# Substitutions in a minibinder against an Eggerthella lenta DUF192 protein

The binder covered a largely helical surface of the DUF192 domain-containing protein from Eggerthella lenta, where leucines and phenylalanines lay among several arginines.

Target sequence: MGLSALQKLRFEFDMRRRYVAIRTRGQTVATDVLWARSFLARGRGLLGTHGLTPGRDGCLLDPCRRIHCHGMKYPIDTIHLSREFYIVGLERVDIGKTGARFKGSRCVLELASGEIERCGLKAGDRLSIDPSRVG

The starting design was a 75-residue minibinder with three helices and a trailing loop.

Starting sequence: MVDEEEEMYKKMSPEDRKKYEKVMKMVIEIDENRDSLSDKEFYKKDRKAAKLMNEVYKSNGGIPMRFPPEYLDED

A model of the two together, with the target as the first chain:
Amino acid sequence: MGLSALQKLRFEFDMRRRYVAIRTRGQTVATDVLWARSFLARGRGLLGTHGLTPGRDGCLLDPCRRIHCHGMKYPIDTIHLSREFYIVGLERVDIGKTGARFKGSRCVLELASGEIERCGLKAGDRLSIDPSRVG
Amino acid sequence: MVDEEEEMYKKMSPEDRKKYEKVMKMVIEIDENRDSLSDKEFYKKDRKAAKLMNEVYKSNGGIPMRFPPEYLDED
């Protein structure tokens, strides 16, 4: 009885999950980044996944000033962004650790471990969000 | 498929189920309208929904969920 109501609400929530591409300097950093904005979207994030595919997967926690890898099953690269999406901090965060604070951080992009190096991301780079949405 | 959230919901009192459903509806509305909300309006609504959900989780065993503590700082 009550499960049907929960299932309908969860389905509606899932259909509103927004995915975007993240780019910088004419290059694609990741194609299917979850743009997590409500507390529930941020709390669920990428929970339940066993890894992130480089160049494809990511999660943009917005708003967020600091991350906790509690419940994550793998390390991640984190990119702290200003409100205008300038990189203000870069850090790899291991399983079970809490990320550092970076001055000016307003949201955090989570990528597969190693993506900061692969993409050559550095403080001062500006990221753009392409409006490609999946539903 | 079946997860801890569904099992927790099944065991909730009718009152807690109603509260949980209310929070889900609040979140859906916030996500739908995010672009039309100022940051101040968004933070107020999002924090209210988060606090209400925390009440439900505390009453029902505190099922682990990733809740970033970004509301520990000033808005």

All structures and binding outcomes here were computed, and none was measured. Each mutant was made from the baseline, the best design so far, and compared with it. Residues belong to the binder unless marked as the target's.

## 1. M24Y, D46I and R66T

Together, M24Y, D46I and R66T were predicted to make the design bind far more weakly. M24 had rested against target L9, R10 and L40. D46 had hydrogen-bonded to the backbone of target F39 and formed a salt bridge with target R42, while R66 had paired with target E110. The mutant could not be placed reliably, leaving crowding and lost charge pairs as possible causes.

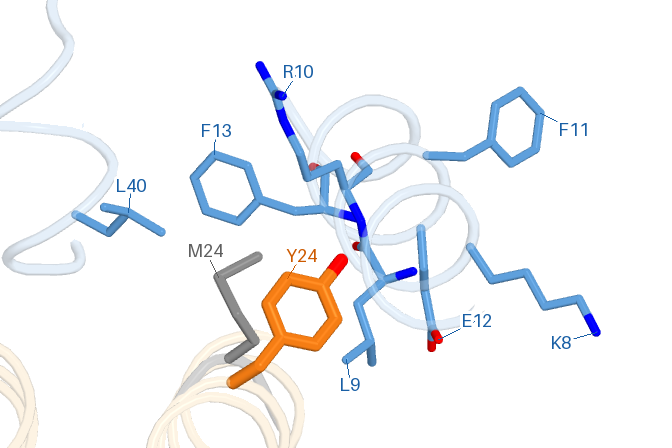
M24Y overlaid on the baseline pose, with the old side chain gray, the new one orange, and target residues including L9, F13 and L40 blue. These views use one predicted model apiece and draw its polar contacts as dashes; some don't hold up in repeat predictions, and the text doesn't count them.

## 2. P69D

P69D left predicted binding about the same. Neither proline nor aspartate at this loop position held a steady contact with the target, which may explain the tolerance.

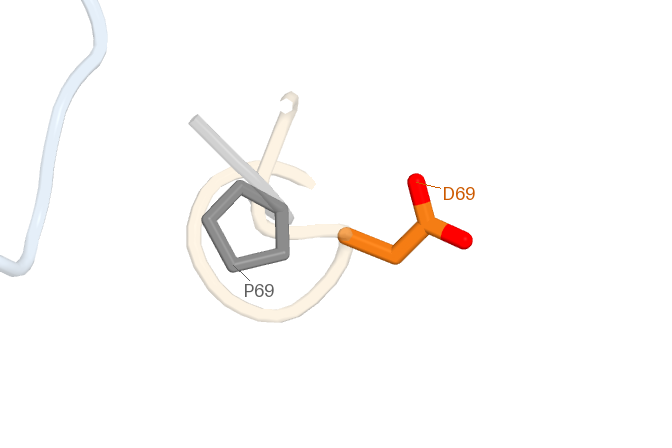
P69D, with the old binder overlaid on the new pose and no target residue near enough to draw.

## 3. E70L

The E70L mutant was predicted to bind more tightly and became the baseline. The loop glutamate had made no lasting contact, and leucine only grazed target P63. Elsewhere, E6 gained a hydrogen bond to target S4, and helix 1 added packing against target L6 and Q7. The local contacts did little to explain the gain.

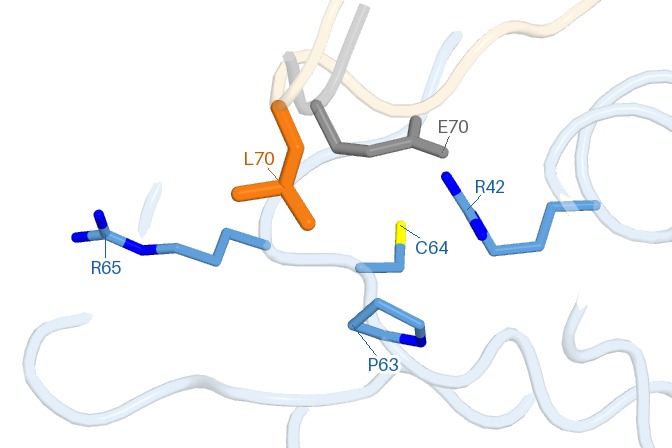
E70L near target R42, P63, C64 and R65.

## 4. E6Q

With E6Q, expected binding was essentially unchanged. This helix 1 position gave up target S4 and Q7 for target L3, while Y9 gained contacts with target G2 and L3, apparently an even trade.

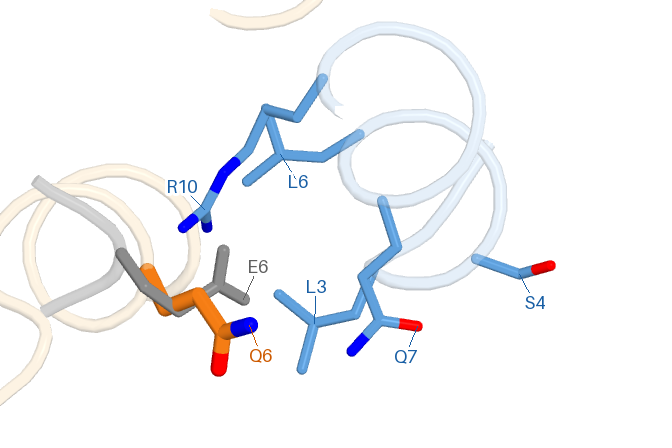
E6Q near target L3, S4 and Q7.

## 5. E21Q

E21Q made no appreciable difference to predicted binding. Both side chains lay against target L9 from helix 2, suggesting that this contact did not need the charge.

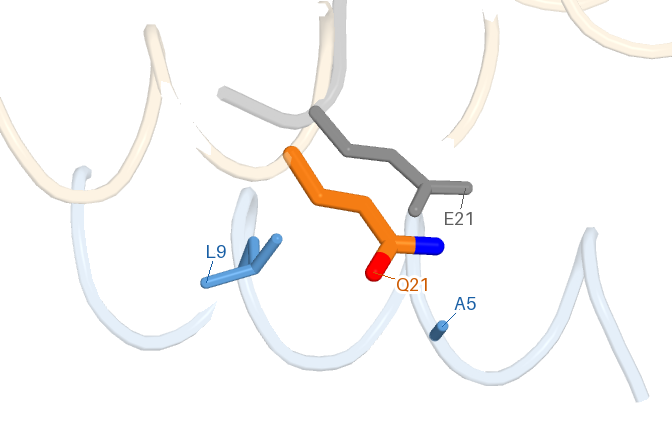
E21Q beside target A5 and L9.

## 6. M24L, M65N and P68N

The mutant carrying M24L, M65N and P68N was expected to bind about as well as the baseline. Leucine retained target L9 but lost target R10, F13 and L40. The loop asparagines gave up the packing of M65 against target L40, G43 and R44, and of P68 against target R42 and C64. The binder also shifted, and the contacts did not explain why these losses cost so little.

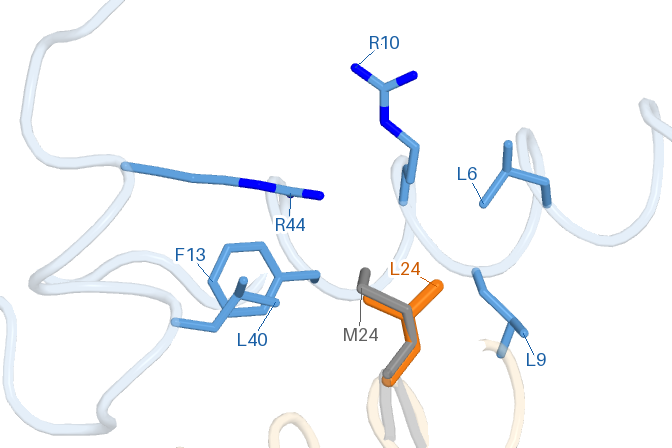
M24L among target L9, R10, F13 and L40.

## 7. E6S, D46W and A49W

Combining E6S, D46W and A49W was expected to give a much weaker binder. E6 had hydrogen-bonded to target S4, and both D46 and A49 had sat against target F39. No reliable pose emerged. Two tryptophans may have overfilled this face of helix 3, and the salt bridge from D46 to target R42 was no longer possible.

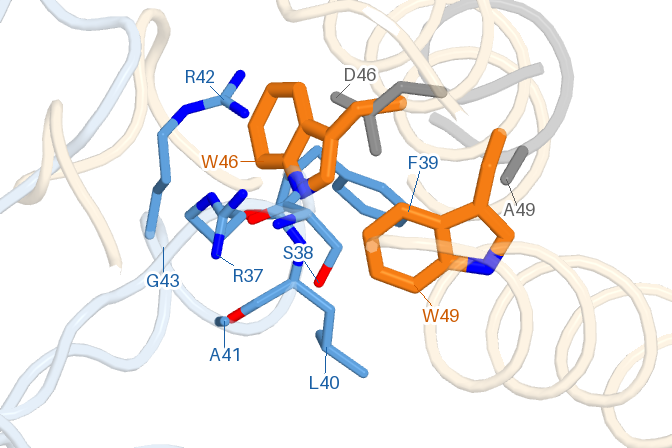
D46W and A49W overlaid on the baseline pose near target S38, F39 and R42.

## 8. R34W, D46E and P69Y

With R34W, D46E and P69Y, the design was predicted to bind far more weakly. R34 had lain against target R37 despite their like charges, and P69 had had no steady partner. Glutamate kept the charge of D46 but may have been too long for its hydrogen bond to the target F39 backbone. Without a dependable pose or separate mutants, the cause stayed open.

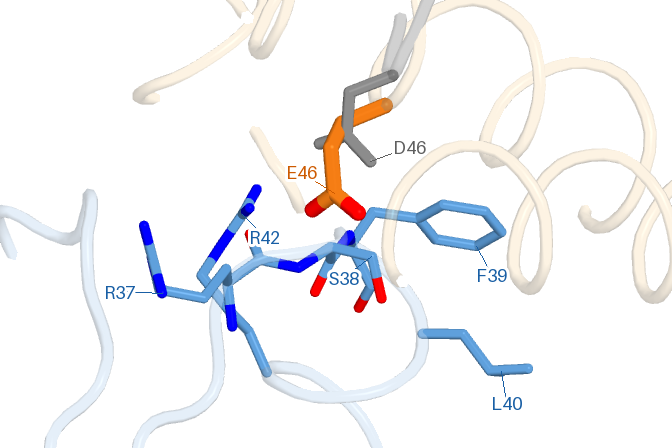
D46E overlaid on the baseline pose near target S38, F39 and R42.

## 9. D35S

D35S was expected to make a weaker binder. The helix 2 aspartate had formed salt bridges with target R18 and R37, whereas the short, neutral serine held neither. That pair of arginines appeared to favor an acidic partner.

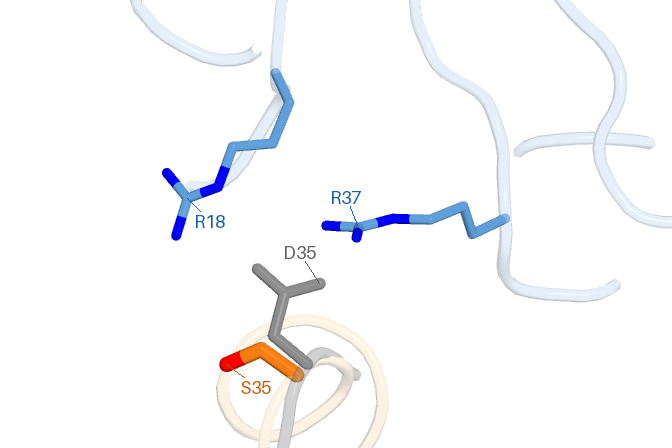
D35S beside target R18 and R37.

## 10. E6Q, M53Y and L70G

The mutant with E6Q, M53Y and L70G was predicted to bind more tightly, and all three substitutions were carried forward. In helix 3, methionine had touched only target F39, while tyrosine reached target L40 as well. Q6 only brushed target L6 and Q7, and G70 lost the faint contact with target P63.

E6Q alone had been neutral, so broader cover of the hydrophobic patch by the aromatic ring was a plausible explanation, although no mutant isolated M53Y.

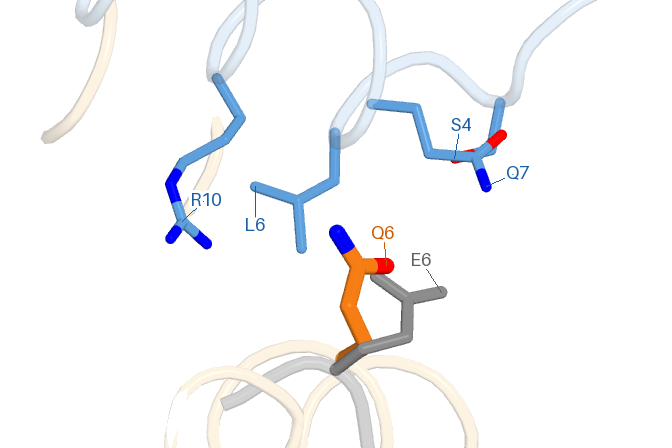
E6Q near target S4, L6, Q7 and R10.

## 11. V2A, A50M and M65F

A weaker binder was expected from V2A, A50M and M65F together. A2 just reached target R10, and M50 met target F39 as alanine had. In the loop, F65 kept target G43 but lost methionine's contact with target F39. Poorer fit around that ring may have been responsible.

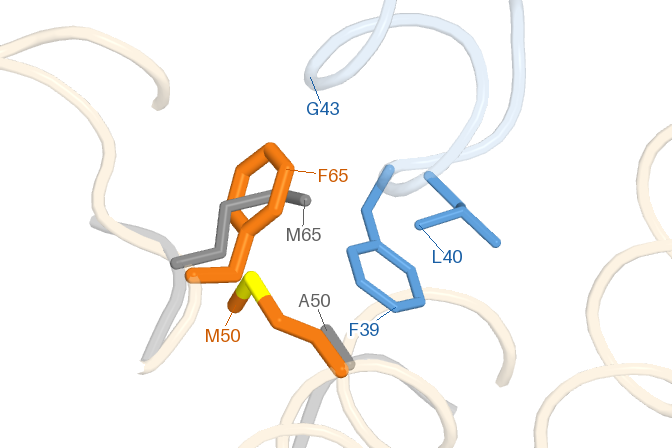
M65F and A50M near target F39, L40 and G43.

## 12. V23F

The V23F mutant was predicted to bind much more weakly. Valine in helix 2 had touched target F39, and phenylalanine added target L40. However, V27 lost target F39, and D31 lost its hydrogen bonds to target S38. The larger ring seemed to gain its contact by displacing more useful ones.

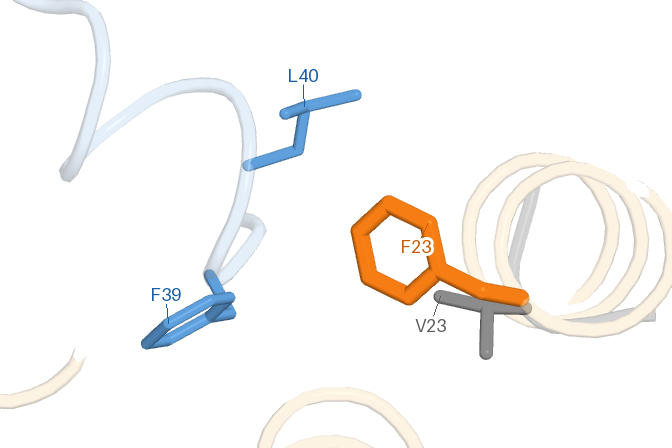
V23F beside target F39 and L40.

## 13. Y43S

With Y43S, the design was predicted to bind more weakly. The helix 3 tyrosine had rested on target P63, and serine made no steady contact. Aromatic rings pack well against proline, so losing that surface probably mattered.

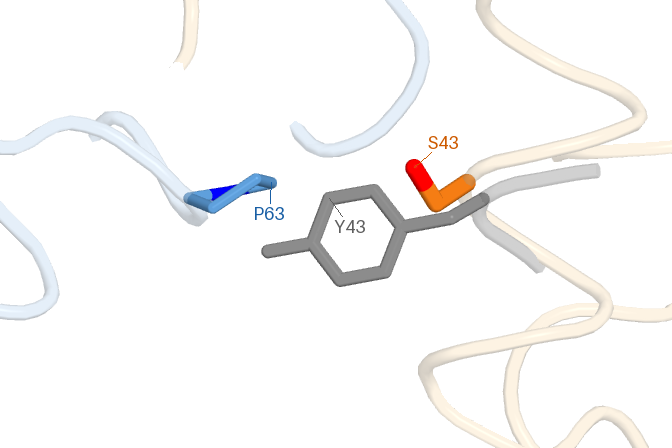
Y43S beside target P63.

## 14. I28F

Predicted binding held roughly level with I28F. In helix 2, the ring kept target E12 and F13 and exchanged target L9 for R16. Although Y20 lost target L6, and E21 and K25 lost target L9, the position seemed able to accommodate the bulk.

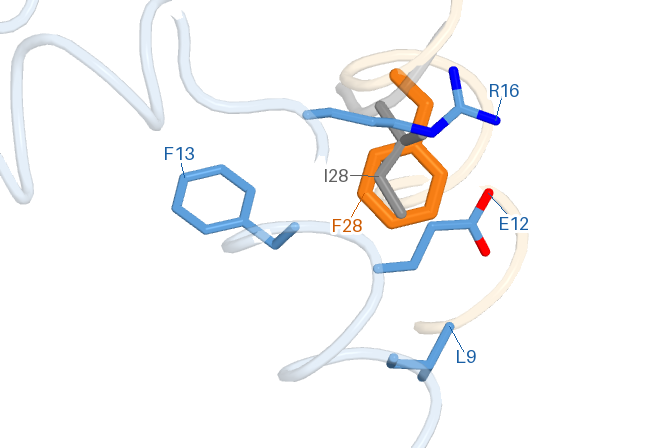
I28F among target L9, E12, F13 and R16.

## 15. A49Y

A49Y was expected to yield a far weaker binder. Alanine's methyl group had sat directly against target F39, and the mutant had no trustworthy pose. There was probably no room for a ring, which also fitted the result of mutant 7, containing A49W.

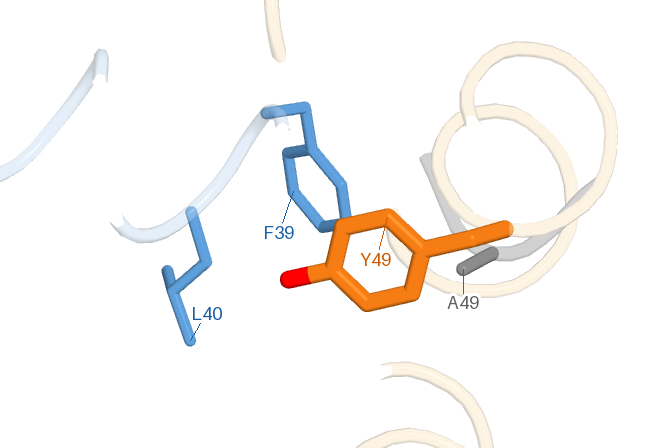
A49Y overlaid on the baseline pose beside target F39 and L40.

## 16. E21D, I30L and D31E

The helix 2 mutant with E21D, I30L and D31E was predicted to bind more weakly. D21 kept target L9 but lost target A5, and L30 no longer touched target S38. E31 reached target F13 and R16 and still hydrogen-bonded to target S38, though no longer to its backbone. Charges were unchanged, so geometry probably mattered, but the three effects could not be separated.

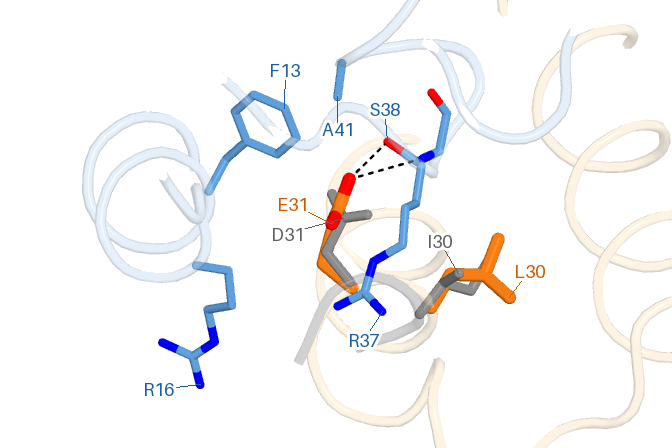
D31E and I30L near target F13, R16 and S38.

## 17. E5M

A much weaker binder was expected with E5M. The helix 1 glutamate had touched target L6 and formed salt bridges with target R10 and R44. Methionine, similar in length but uncharged, kept none of these contacts, pointing to a need for negative charge here.

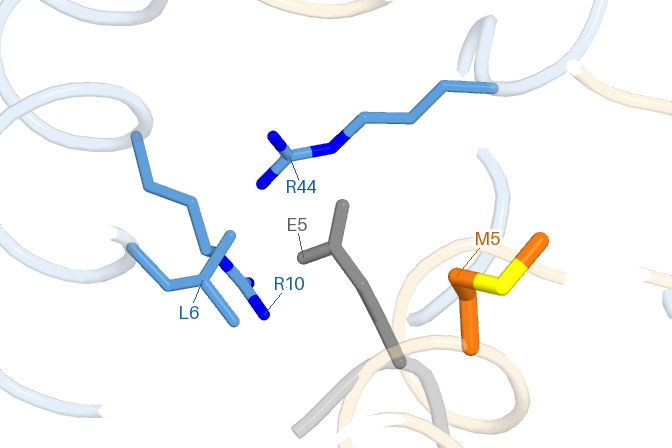
E5M near target L6, R10 and R44.

## 18. V2A

On its own, V2A left expected binding much as it was. Neither residue engaged the target steadily. This suggested that the loss in mutant 11 came from A50M, M65F or both.

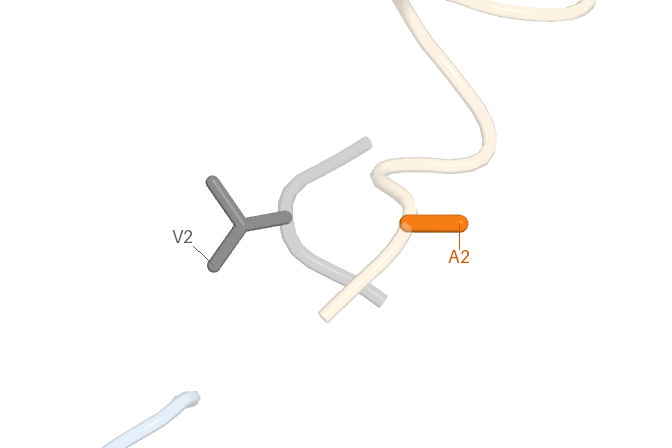
V2A, with the old binder overlaid on the new pose and no target residue near enough to draw.

## 19. E32D

The E32D mutant was predicted to bind about as tightly as the baseline. The shorter acid kept the salt bridge from helix 2 to target R16, suggesting that either length could serve.

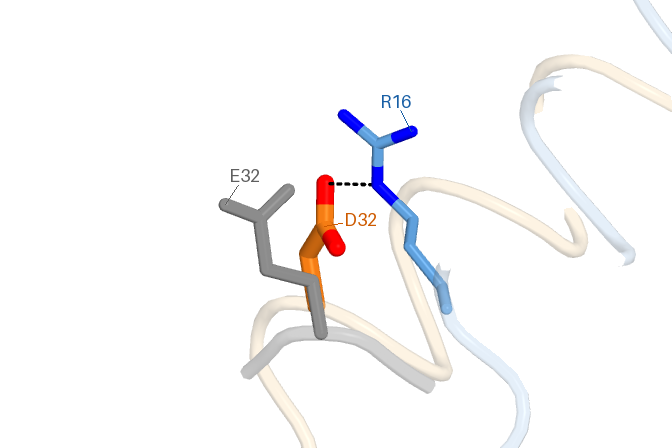
E32D beside target R16.

## The final design and what the target favored

Mutant 10 was the best design and was predicted to bind far more tightly than the start, with a confidently modelled interface. Its net substitutions were E6Q, M53Y and E70G, the last by way of leucine.

Final sequence: MVDEEQEMYKKMSPEDRKKYEKVMKMVIEIDENRDSLSDKEFYKKDRKAAKLYNEVYKSNGGIPMRFPPGYLDED

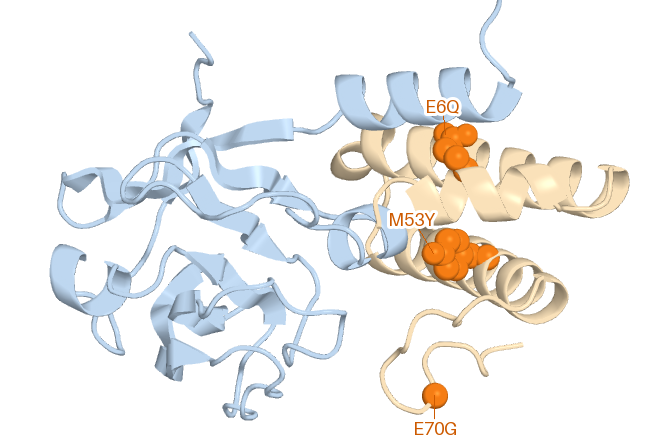
The final complex, with the target pale blue, the binder pale orange and side chains that differ from the start as orange spheres.

The predictions favored close hydrophobic packing around target F39 and L40, supplied by V23, V27, A49, A50 and Y53. Positions 23 and 49 appeared to need small side chains, while 53 accommodated an aromatic ring. M24 and I28 covered target L9 and F13, and tyrosine was preferred to serine at position 43, against target P63.

Around this core, the predictions favored acids facing arginines, most clearly E5 with target R10 and R44, and D35 with target R18 and R37. Either acid served at position 32. D31 and D46 hydrogen-bonded to the target backbone at S38 and F39 and seemed worth keeping as aspartates, although neither was changed alone. The substitutions to avoid, by these predictions, were rings at 23 or 49, loss of charge at 5 or 35, and removal of the ring at 43.